# Fitting a minibinder to a bacterial four-helix bundle protein

How can a small protein grip a surface that mixes oily side chains with hydroxyl groups, positive charges and exposed backbone? Covering the oily parts is favorable, but a polar group stripped of water needs a new partner. This site on a bacterial four-helix bundle protein poses that problem for a 71-residue minibinder.

Target sequence: MSDSIIGKKSFEFAIEIVNFYKKFSPEKKEFILSKQVLRSGTSVGANVREALNAQSRMDFIHKLSISQKECDETIYWLELLFATDYISKEEFDNLKNPAVEILKMIRSIIITTKNKNS

Starting binder: DLFDDLDDPQSVSIFEYALEYSAKWFDEERYKSILKLIKDNAKDEKIRKKLIKVLKKFWKKVKKKREEEED

A model of the two together, with the target as the first chain:
């Protein structure tokens, strides 16, 4: 589990989110929406880490479902920042593309682990 | 949904990695459910065949490991 691809990718994403916040917030003097991105974006990896340490199937699925929700929320905040011209298309894609990749991986893991359409 | 874009070759490798995370809890019910999802949603015949092959190989490994643990 320590060599997990999803664990590695979500931690790397958390690093990118922290670096984005450190630069963006003081440069744009924007402290509300950027804090939302920071919280949700770093929570993706935190919940993946908890899922990788899960003792039961139900706990594993639960933690990944939280991570999925945080990933969806991060994409929402990034879309809002882009729609309000706080970030460029390039800045948006640089954060959104890895978020979408992680989201696809999380969804695939949940689907292969869940019984039937629950 | 994972299966929304199953025409992408990357989808096969994502699926293969995802199965590894489910191995501990994988069973025949899961196998049948996932097989149905692939048949219902994978539109590209080549990708569909690859996904089914990966799933069947994975299921055989899971069954063999459980037989060894019972002995």
């Amino acid at each position: 589990m320590s060599d997990s691809i999803i664990g590695k990718k979500s931690f790397e994403f958390a690093i990118e989110i922290v670096n984005f916040y450190k630069k963006f917030s003081p440069e744009k003097k924007e402290f509300i929406l950027s804090k939302q991105v920071l919280r949700s974006g770093t929570s993706v990896g935190a919940n993946v880490r908890e899922a990788l340490n899960a003792q039961s199937r139900m706990d594993f699925i639960h933690k990944l479902s939280i991570s999925q929700k945080e990933c969806d929320e991060t994409i929402y905040w990034l879309e809002l920042l882009f729609a309000t011209d706080y970030i460029s298309k390039e800045e948006f894609d640089n954060l959104k593309n890895p978020a979408v990749e992680i989201l696809k991986m999380i969804r695939s893991i949940i689907i292969t682990t869940k019984n039937k359409n629950s | 949904d994972l299966f929304d874009d199953l025409d992408d070759p990357q989808s096969v490798s994502i699926f293969e990695y995802a199965l590894e995370y489910s191995a501990k809890w994988f069973d025949e019910e899961r196998y049948k459910s996932i097989l149905k999802l692939i048949k219902d949603n994978a539109k590209d015949e080549k990708i569909r065949k690859k996904l089914i092959k990966v799933l069947k190989k994975f299921w055989k490994k899971v069954k063999k490991k459980r037989e060894e643990e019972e002995d």

All structures and outcomes here come from computed predictions, and none from measurement. Each design makes substitutions in the parent sequence, meaning the best binder so far, and is compared with it.

## 1. Phe15 to Tyr

Q: Phe15, in the binder's first helix, rests against target Thr112. What happens when it becomes Tyr?

A: The substitution is predicted to diminish binding, so Phe stays. The complex cannot be modelled reliably, which leaves no contacts to explain the cost of the added hydroxyl.

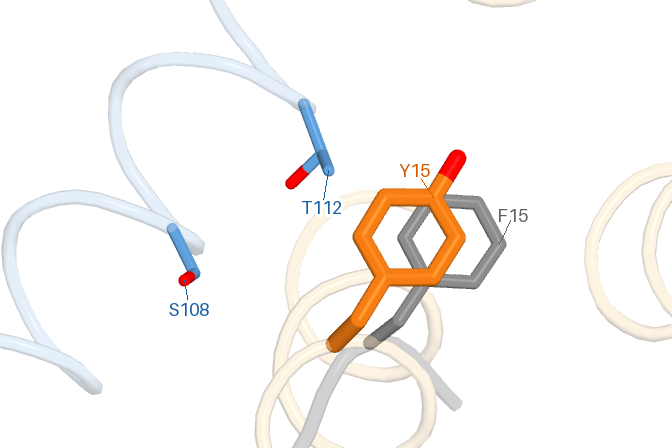
Phe15 to Tyr near target Ser108 and Thr112, with the old side chain gray, the new one orange and target residues blue. Dashes in these pictures mark polar contacts in a single prediction; only those that persist from model to model count as bonds in the text.

## 2. Tyr21 to Val

Q: Tyr21, on the same helix, touches target Ser4, Ile6, Leu52 and Ile109 and hydrogen-bonds to the Ile5 backbone. How does the smaller Val fare?

A: It is predicted to boost binding and enters the parent sequence. Val21 meets target Phe60 and Ile109, while binder Tyr17 gains a hydrogen bond to the target's Ile6 backbone. This oily patch may prefer a wholly nonpolar side chain.

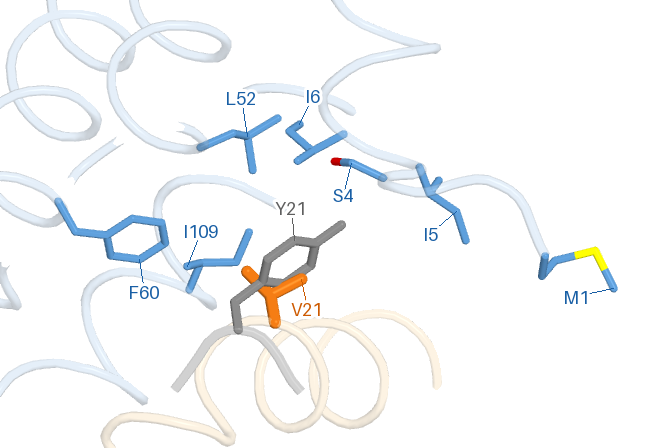
Tyr21 to Val among target Ile6, Leu52, Phe60 and Ile109.

## 3. Asp1 to Gln and Gln10 to Glu

Q: Terminal Asp1 has no lasting target contact, and Gln10, in the first helix, grazes target Lys104. Do Gln1 and Glu10 make a difference?

A: Together they are predicted to boost binding, and both are kept. Gln1 brushes target Ile111, and Glu10 sits near the similarly charged target Glu101. These contacts do not explain the gain.

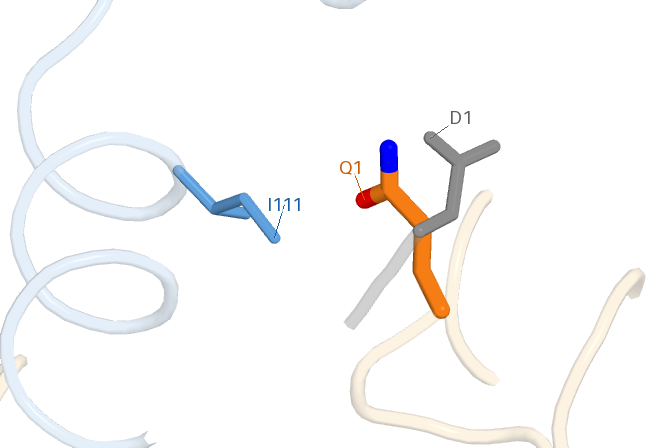
Asp1 to Gln beside target Ile111.

## 4. Gln1 to Asp and Leu19 to Val

Q: Gln1 skims target Ile111, and Leu19, in the first helix, leans on target Thr112. What if they become Asp and Val?

A: Predicted binding diminishes sharply, no dependable arrangement emerges, and the pair is dropped. Since earlier designs dock with Asp1, suspicion falls on Val19, which has less reach than Leu and suits helices less well.

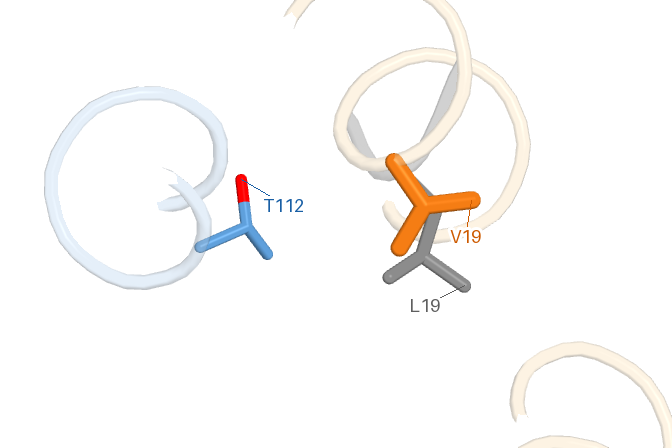
Leu19 to Val beside target Thr112.

## 5. Glu70 to Ala

Q: Glu70, in the third helix, makes no regular contact with the target. Does replacing it with Ala matter?

A: Predicted binding holds about level, and Glu stays. Ala70 finds no partner either, which probably explains the indifference.

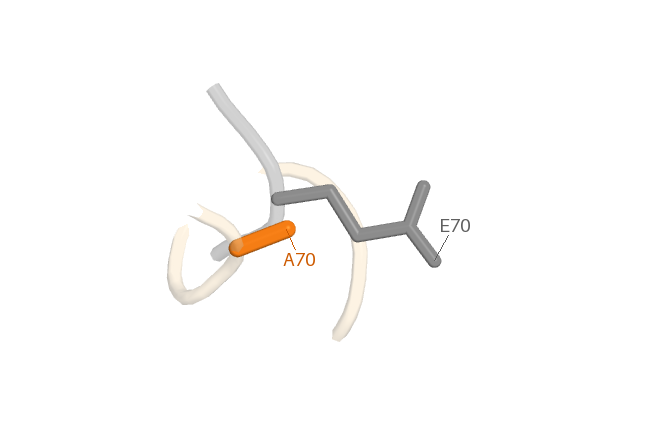
Glu70 to Ala, with no target residue near enough to show.

## 6. Tyr17 to His

Q: Tyr17, in the first helix, contacts target Ile5, Ile6, Met105 and Ile109, hydrogen-bonding to the backbone of Ile5 and Ile6. What does His do here?

A: It leaves predicted binding essentially unchanged and is not adopted. His17 preserves much of the packing and the bond to target Ile6, so the smaller ring seems sufficient.

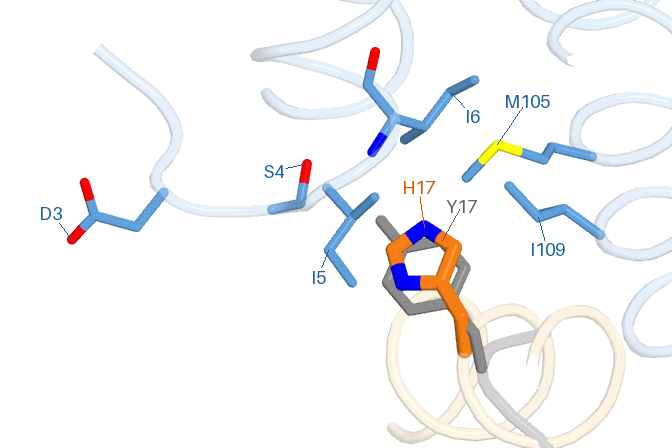
Tyr17 to His near target Ile5, Ile6 and Met105.

## 7. Tyr17 to His and Arg30 to Asn

Q: Arg30, in the second helix, touches target Thr112 and Lys114, bonds to the latter's backbone and lies near target Arg57. What if it becomes Asn while Tyr17 again becomes His?

A: This design is predicted to boost binding and becomes the parent sequence. Asn30 hydrogen-bonds to target Arg57 and the backbone of Thr112, Thr113 and Lys114, and binder Asp27 gains a salt bridge to that arginine.

Because His17 alone changes little, the comparison points to Asn30. Its neutral amide probably relieves repulsion between positive charges while satisfying backbone groups where the target helix ends.

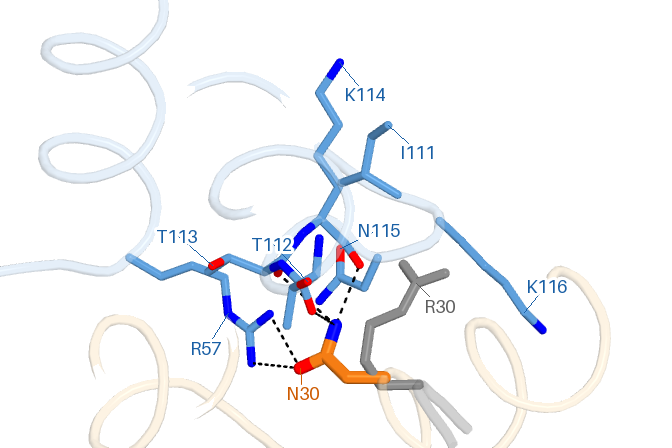
Arg30 to Asn near target Arg57, Thr112, Thr113 and Lys114.

## 8. Phe15 to Leu and His17 to Asp

Q: Phe15 now only grazes target Ser108 and Thr112, and His17 rests on target Ile5. How do Leu15 and Asp17 compare?

A: The prediction hardly moves, so the parent sequence stands. Leu15 brushes target Thr112 and Asp17 still meets target Ile5, suggesting that neither position strictly needs a ring.

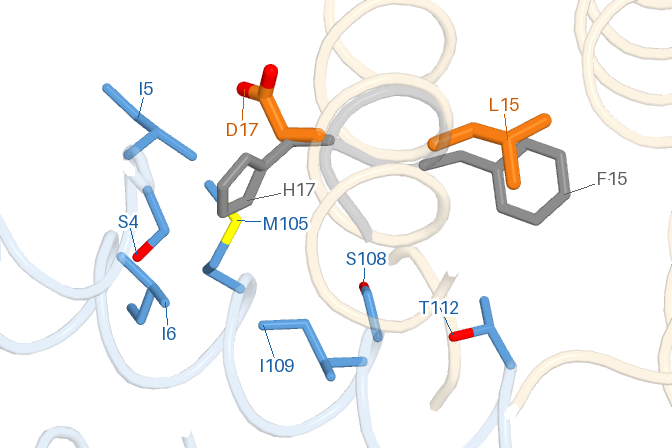
His17 to Asp and Phe15 to Leu near target Ile5, Ser108 and Thr112.

## 9. Leu2 to Glu and Val21 to Ile

Q: Leu2, in the opening loop, lies against target Ile111, and Val21 against target Ile6, Phe60 and Ile109. What follows from Glu2 and Ile21?

A: Binding is predicted to stay much the same, and neither is kept. Ile21 additionally reaches target Ser4, while Glu2 nearly loses target Ile111. A small gain and a small loss may cancel.

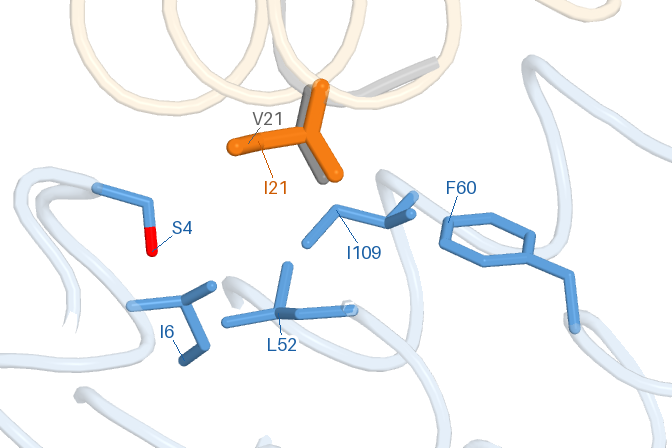
Val21 to Ile among target Ser4, Ile6, Phe60 and Ile109.

## 10. Ser22 to Gly and Phe26 to Ser

Q: Ser22, in the first helix, lightly contacts target Thr112 and Thr113, and the binder's loop residue Phe26 sits against target Thr112. What if they shrink to Gly and Ser?

A: There is no clear shift in predicted binding, and the parent sequence remains. Ser26 lets go of the target, but contacts gained elsewhere, including binder Phe15 on target Thr112, may compensate.

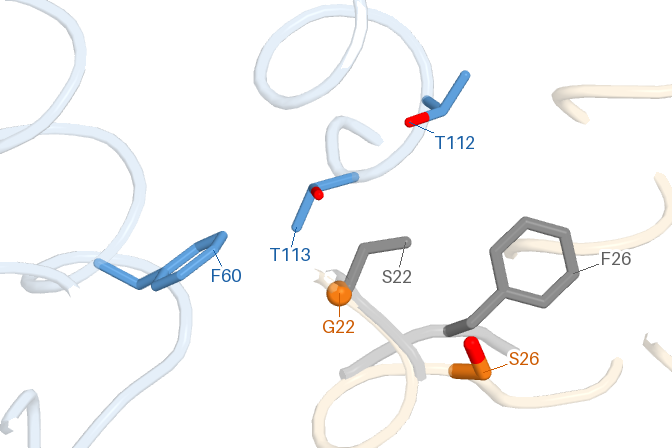
Ser22 to Gly and Phe26 to Ser near target Phe60, Thr112 and Thr113.

## 11. Val21 to Phe and Ser22 to Gly

Q: Val21 touches target Ile6, Phe60 and Ile109, while Ser22 skims target Thr112 and Thr113. How does Phe21 fare alongside Gly22?

A: A boost in binding is predicted, and both carry forward. Phe21 keeps Val's partners and adds target Ser4, Val48, Leu52 and Leu64. It plausibly fills the hydrophobic pocket without Tyr's hydroxyl to accommodate, although its effect cannot be separated from that of Gly22.

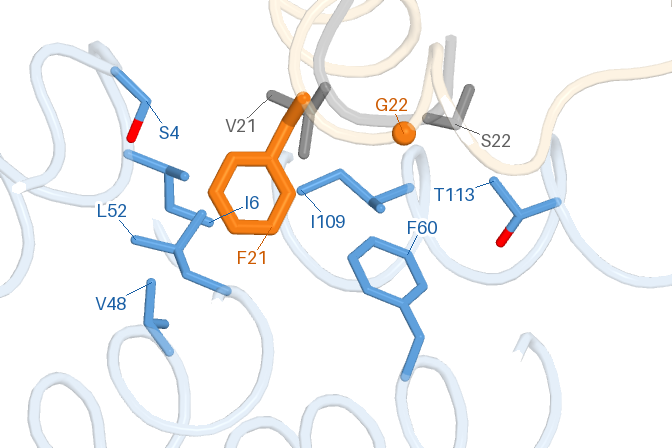
Val21 to Phe and Ser22 to Gly among target Ile6, Val48, Leu52, Phe60 and Ile109.

## 12. Ala18 to Lys

Q: Ala18, in the first helix, contacts target Ser108 and Ile109. What does Lys bring?

A: It is predicted to diminish binding greatly, so Ala stays. Lys18 hydrogen-bonds to target Ser108, but binder Asp5 and Ile14 lose target Lys104, and binder Phe15 loses target Thr112. The long, charged side chain probably disturbs closely fitted helices.

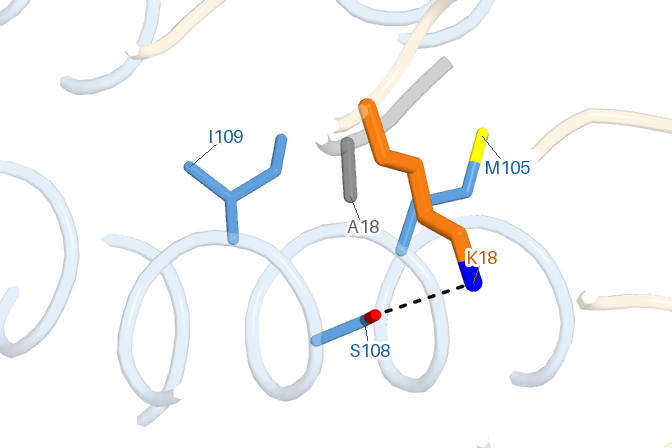
Ala18 to Lys near target Met105, Ser108 and Ile109.

## 13. Asn30 to Arg and Arg48 to Lys

Q: Asn30 hydrogen-bonds to target Arg57 and the backbone of Thr112 and Lys114, while binder Arg48, in the third helix, has no stable target partner. What about Arg30 with Lys48?

A: Modelled binding diminishes steeply, and both are discarded. Lys48 stays out of contact, whereas Arg30 keeps the target Lys114 bond, loses the others and puts positive charge beside target Arg57. Position 30 is thus the likelier cause.

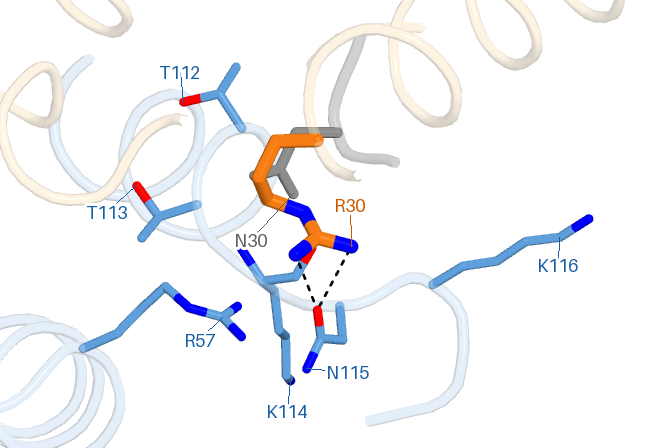
Asn30 to Arg near target Arg57, Lys114 and Asn115.

## 14. Glu29 to Ser

Q: Glu29, in the second helix, just reaches target Asn115. What happens with Ser?

A: Expected binding is about the same, and Glu is retained. Ser29 has no persistent target contact, so that light touch apparently contributes little.

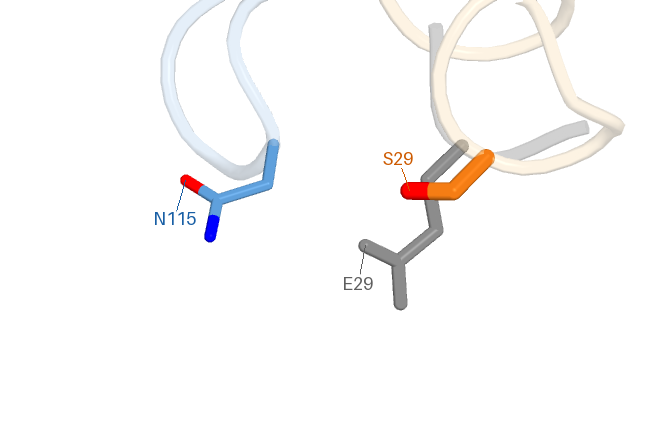
Glu29 to Ser beside target Asn115.

## 15. His17 to Gln and Gly22 to Ser

Q: His17 meets target Ile5 and Met105, and Gly22 grazes target Phe60 and Thr113. How do Gln17 and Ser22 perform?

A: They are predicted to diminish binding and are set aside. Ser22 contacts those neighbors more fully and hydrogen-bonds to target Thr112, but Gln17 loses target Met105. Either that loss or crowding beside binder Phe21 might outweigh the new bond.

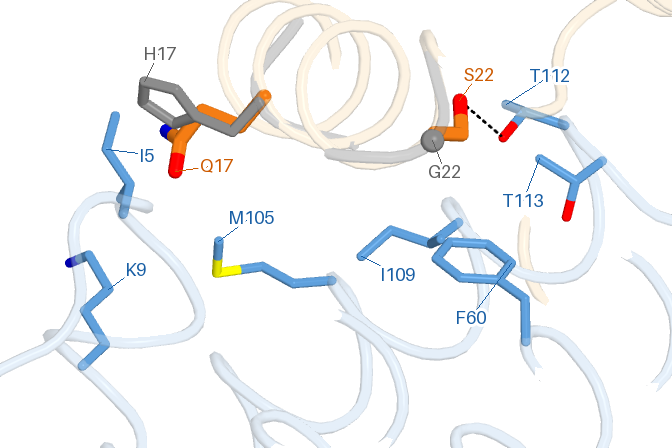
Gly22 to Ser and His17 to Gln near target Ile5, Phe60, Met105 and Thr112.

## 16. Ala18 to Phe and Ile34 to Tyr

Q: Ala18 lies on target Ser108 and Ile109, and Ile34, in the binder's second helix, on target Ile111 and Thr112. What if they become Phe and Tyr?

A: The pair is predicted to diminish binding severely and is rejected. There is no trustworthy model of the complex. Crowding at position 18 would fit the Lys result, though Tyr34 may contribute.

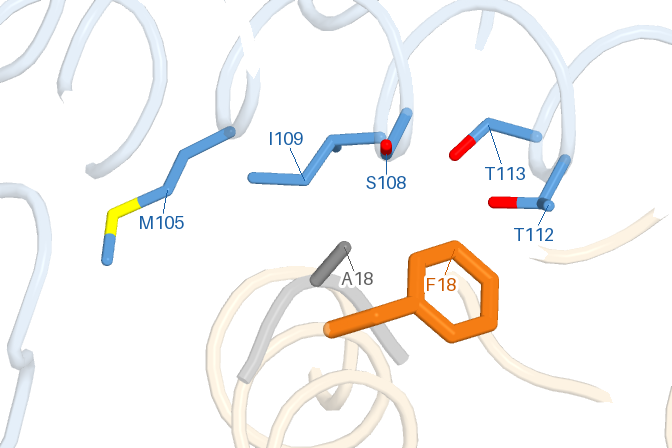
Ala18 to Phe near target Ser108, Ile109 and Thr112.

## 17. Glu29 to Tyr and Asn30 to Glu

Q: Glu29 brushes target Asn115, and Asn30 bonds to target Arg57 and nearby backbone. What comes of Tyr29 with Glu30?

A: Predicted binding is much diminished, so neither is kept. Tyr29 contacts target Asn115 and Lys116, and Glu30 forms a salt bridge with target Arg57 but loses the backbone hydrogen bonds. Pairing charges may be a poor exchange for those bonds.

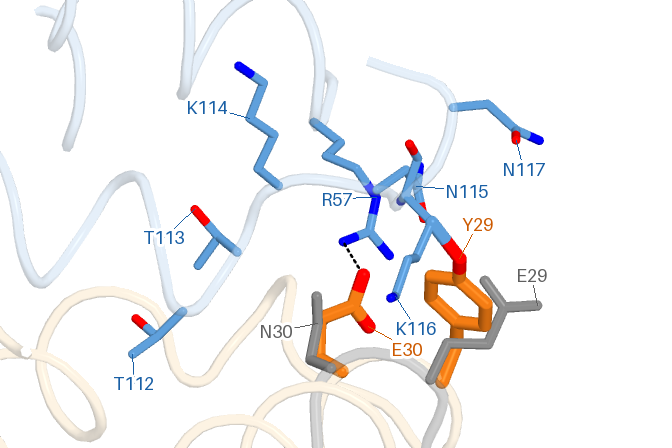
Asn30 to Glu and Glu29 to Tyr near target Arg57, Thr113, Asn115 and Lys116.

## 18. Phe15 to Leu and Ile34 to Thr

Q: Phe15 and Ile34 both rest on target Thr112, with Ile34 also touching target Ile111. What do Leu15 and Thr34 change?

A: They are predicted to boost binding, and both are adopted. Each only grazes target Thr112, but binder Phe3 now meets target Ser108, and binder Asp4 forms a salt bridge with target Arg107. Some other contacts lapse. Smaller side chains may let the opening loop resettle, though neither substitution can be credited alone.

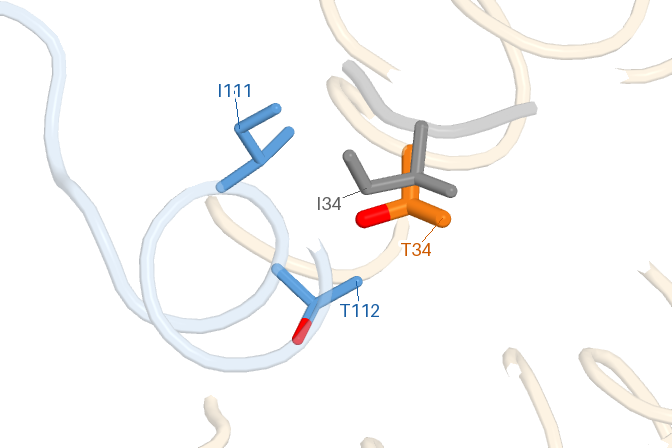
Ile34 to Thr beside target Ile111 and Thr112.

## What this target wants from a binder

The best design overall is design 18: QLFDDLDDPESVSILEHALEFGAKWFDEENYKSTLKLIKDNAKDEKIRKKLIKVLKKFWKKVKKKREEEED

It differs from the start by Gln1, Glu10, Leu15, His17, Phe21, Gly22, Asn30 and Thr34. Together these are predicted to boost binding greatly, with a confidently modelled interface.

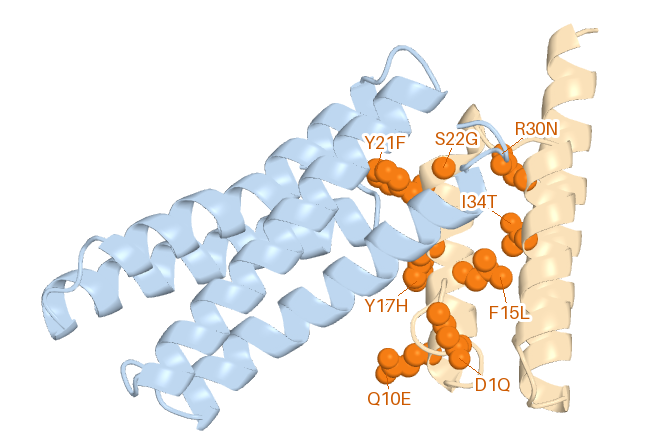
The final complex, with the target pale blue, the binder pale orange and side chains that differ from the start as orange spheres.

The predictions favor a large nonpolar ring at binder position 21, in the pocket lined by target Ile6, Val48, Leu52, Phe60, Leu64 and Ile109. Around it they favor small residues, Ala18 and probably Gly22, with Leu19 against target Thr112. Binder Trp25 also covers target Arg57 and Phe60, although no substitution tests it.

At the polar end, they favor a neutral amide at binder position 30, bonding to the target's backbone and Arg57, while binder Asp27 supplies the opposite charge. Binder positions 17 and 29 are more forgiving, and 15 and 34 do well when trimmed together.

The choices to avoid in the binder appear to be bulk at 18, a long charged side chain of either sign at 30, Tyr at 15 or 21, and probably Val at 19.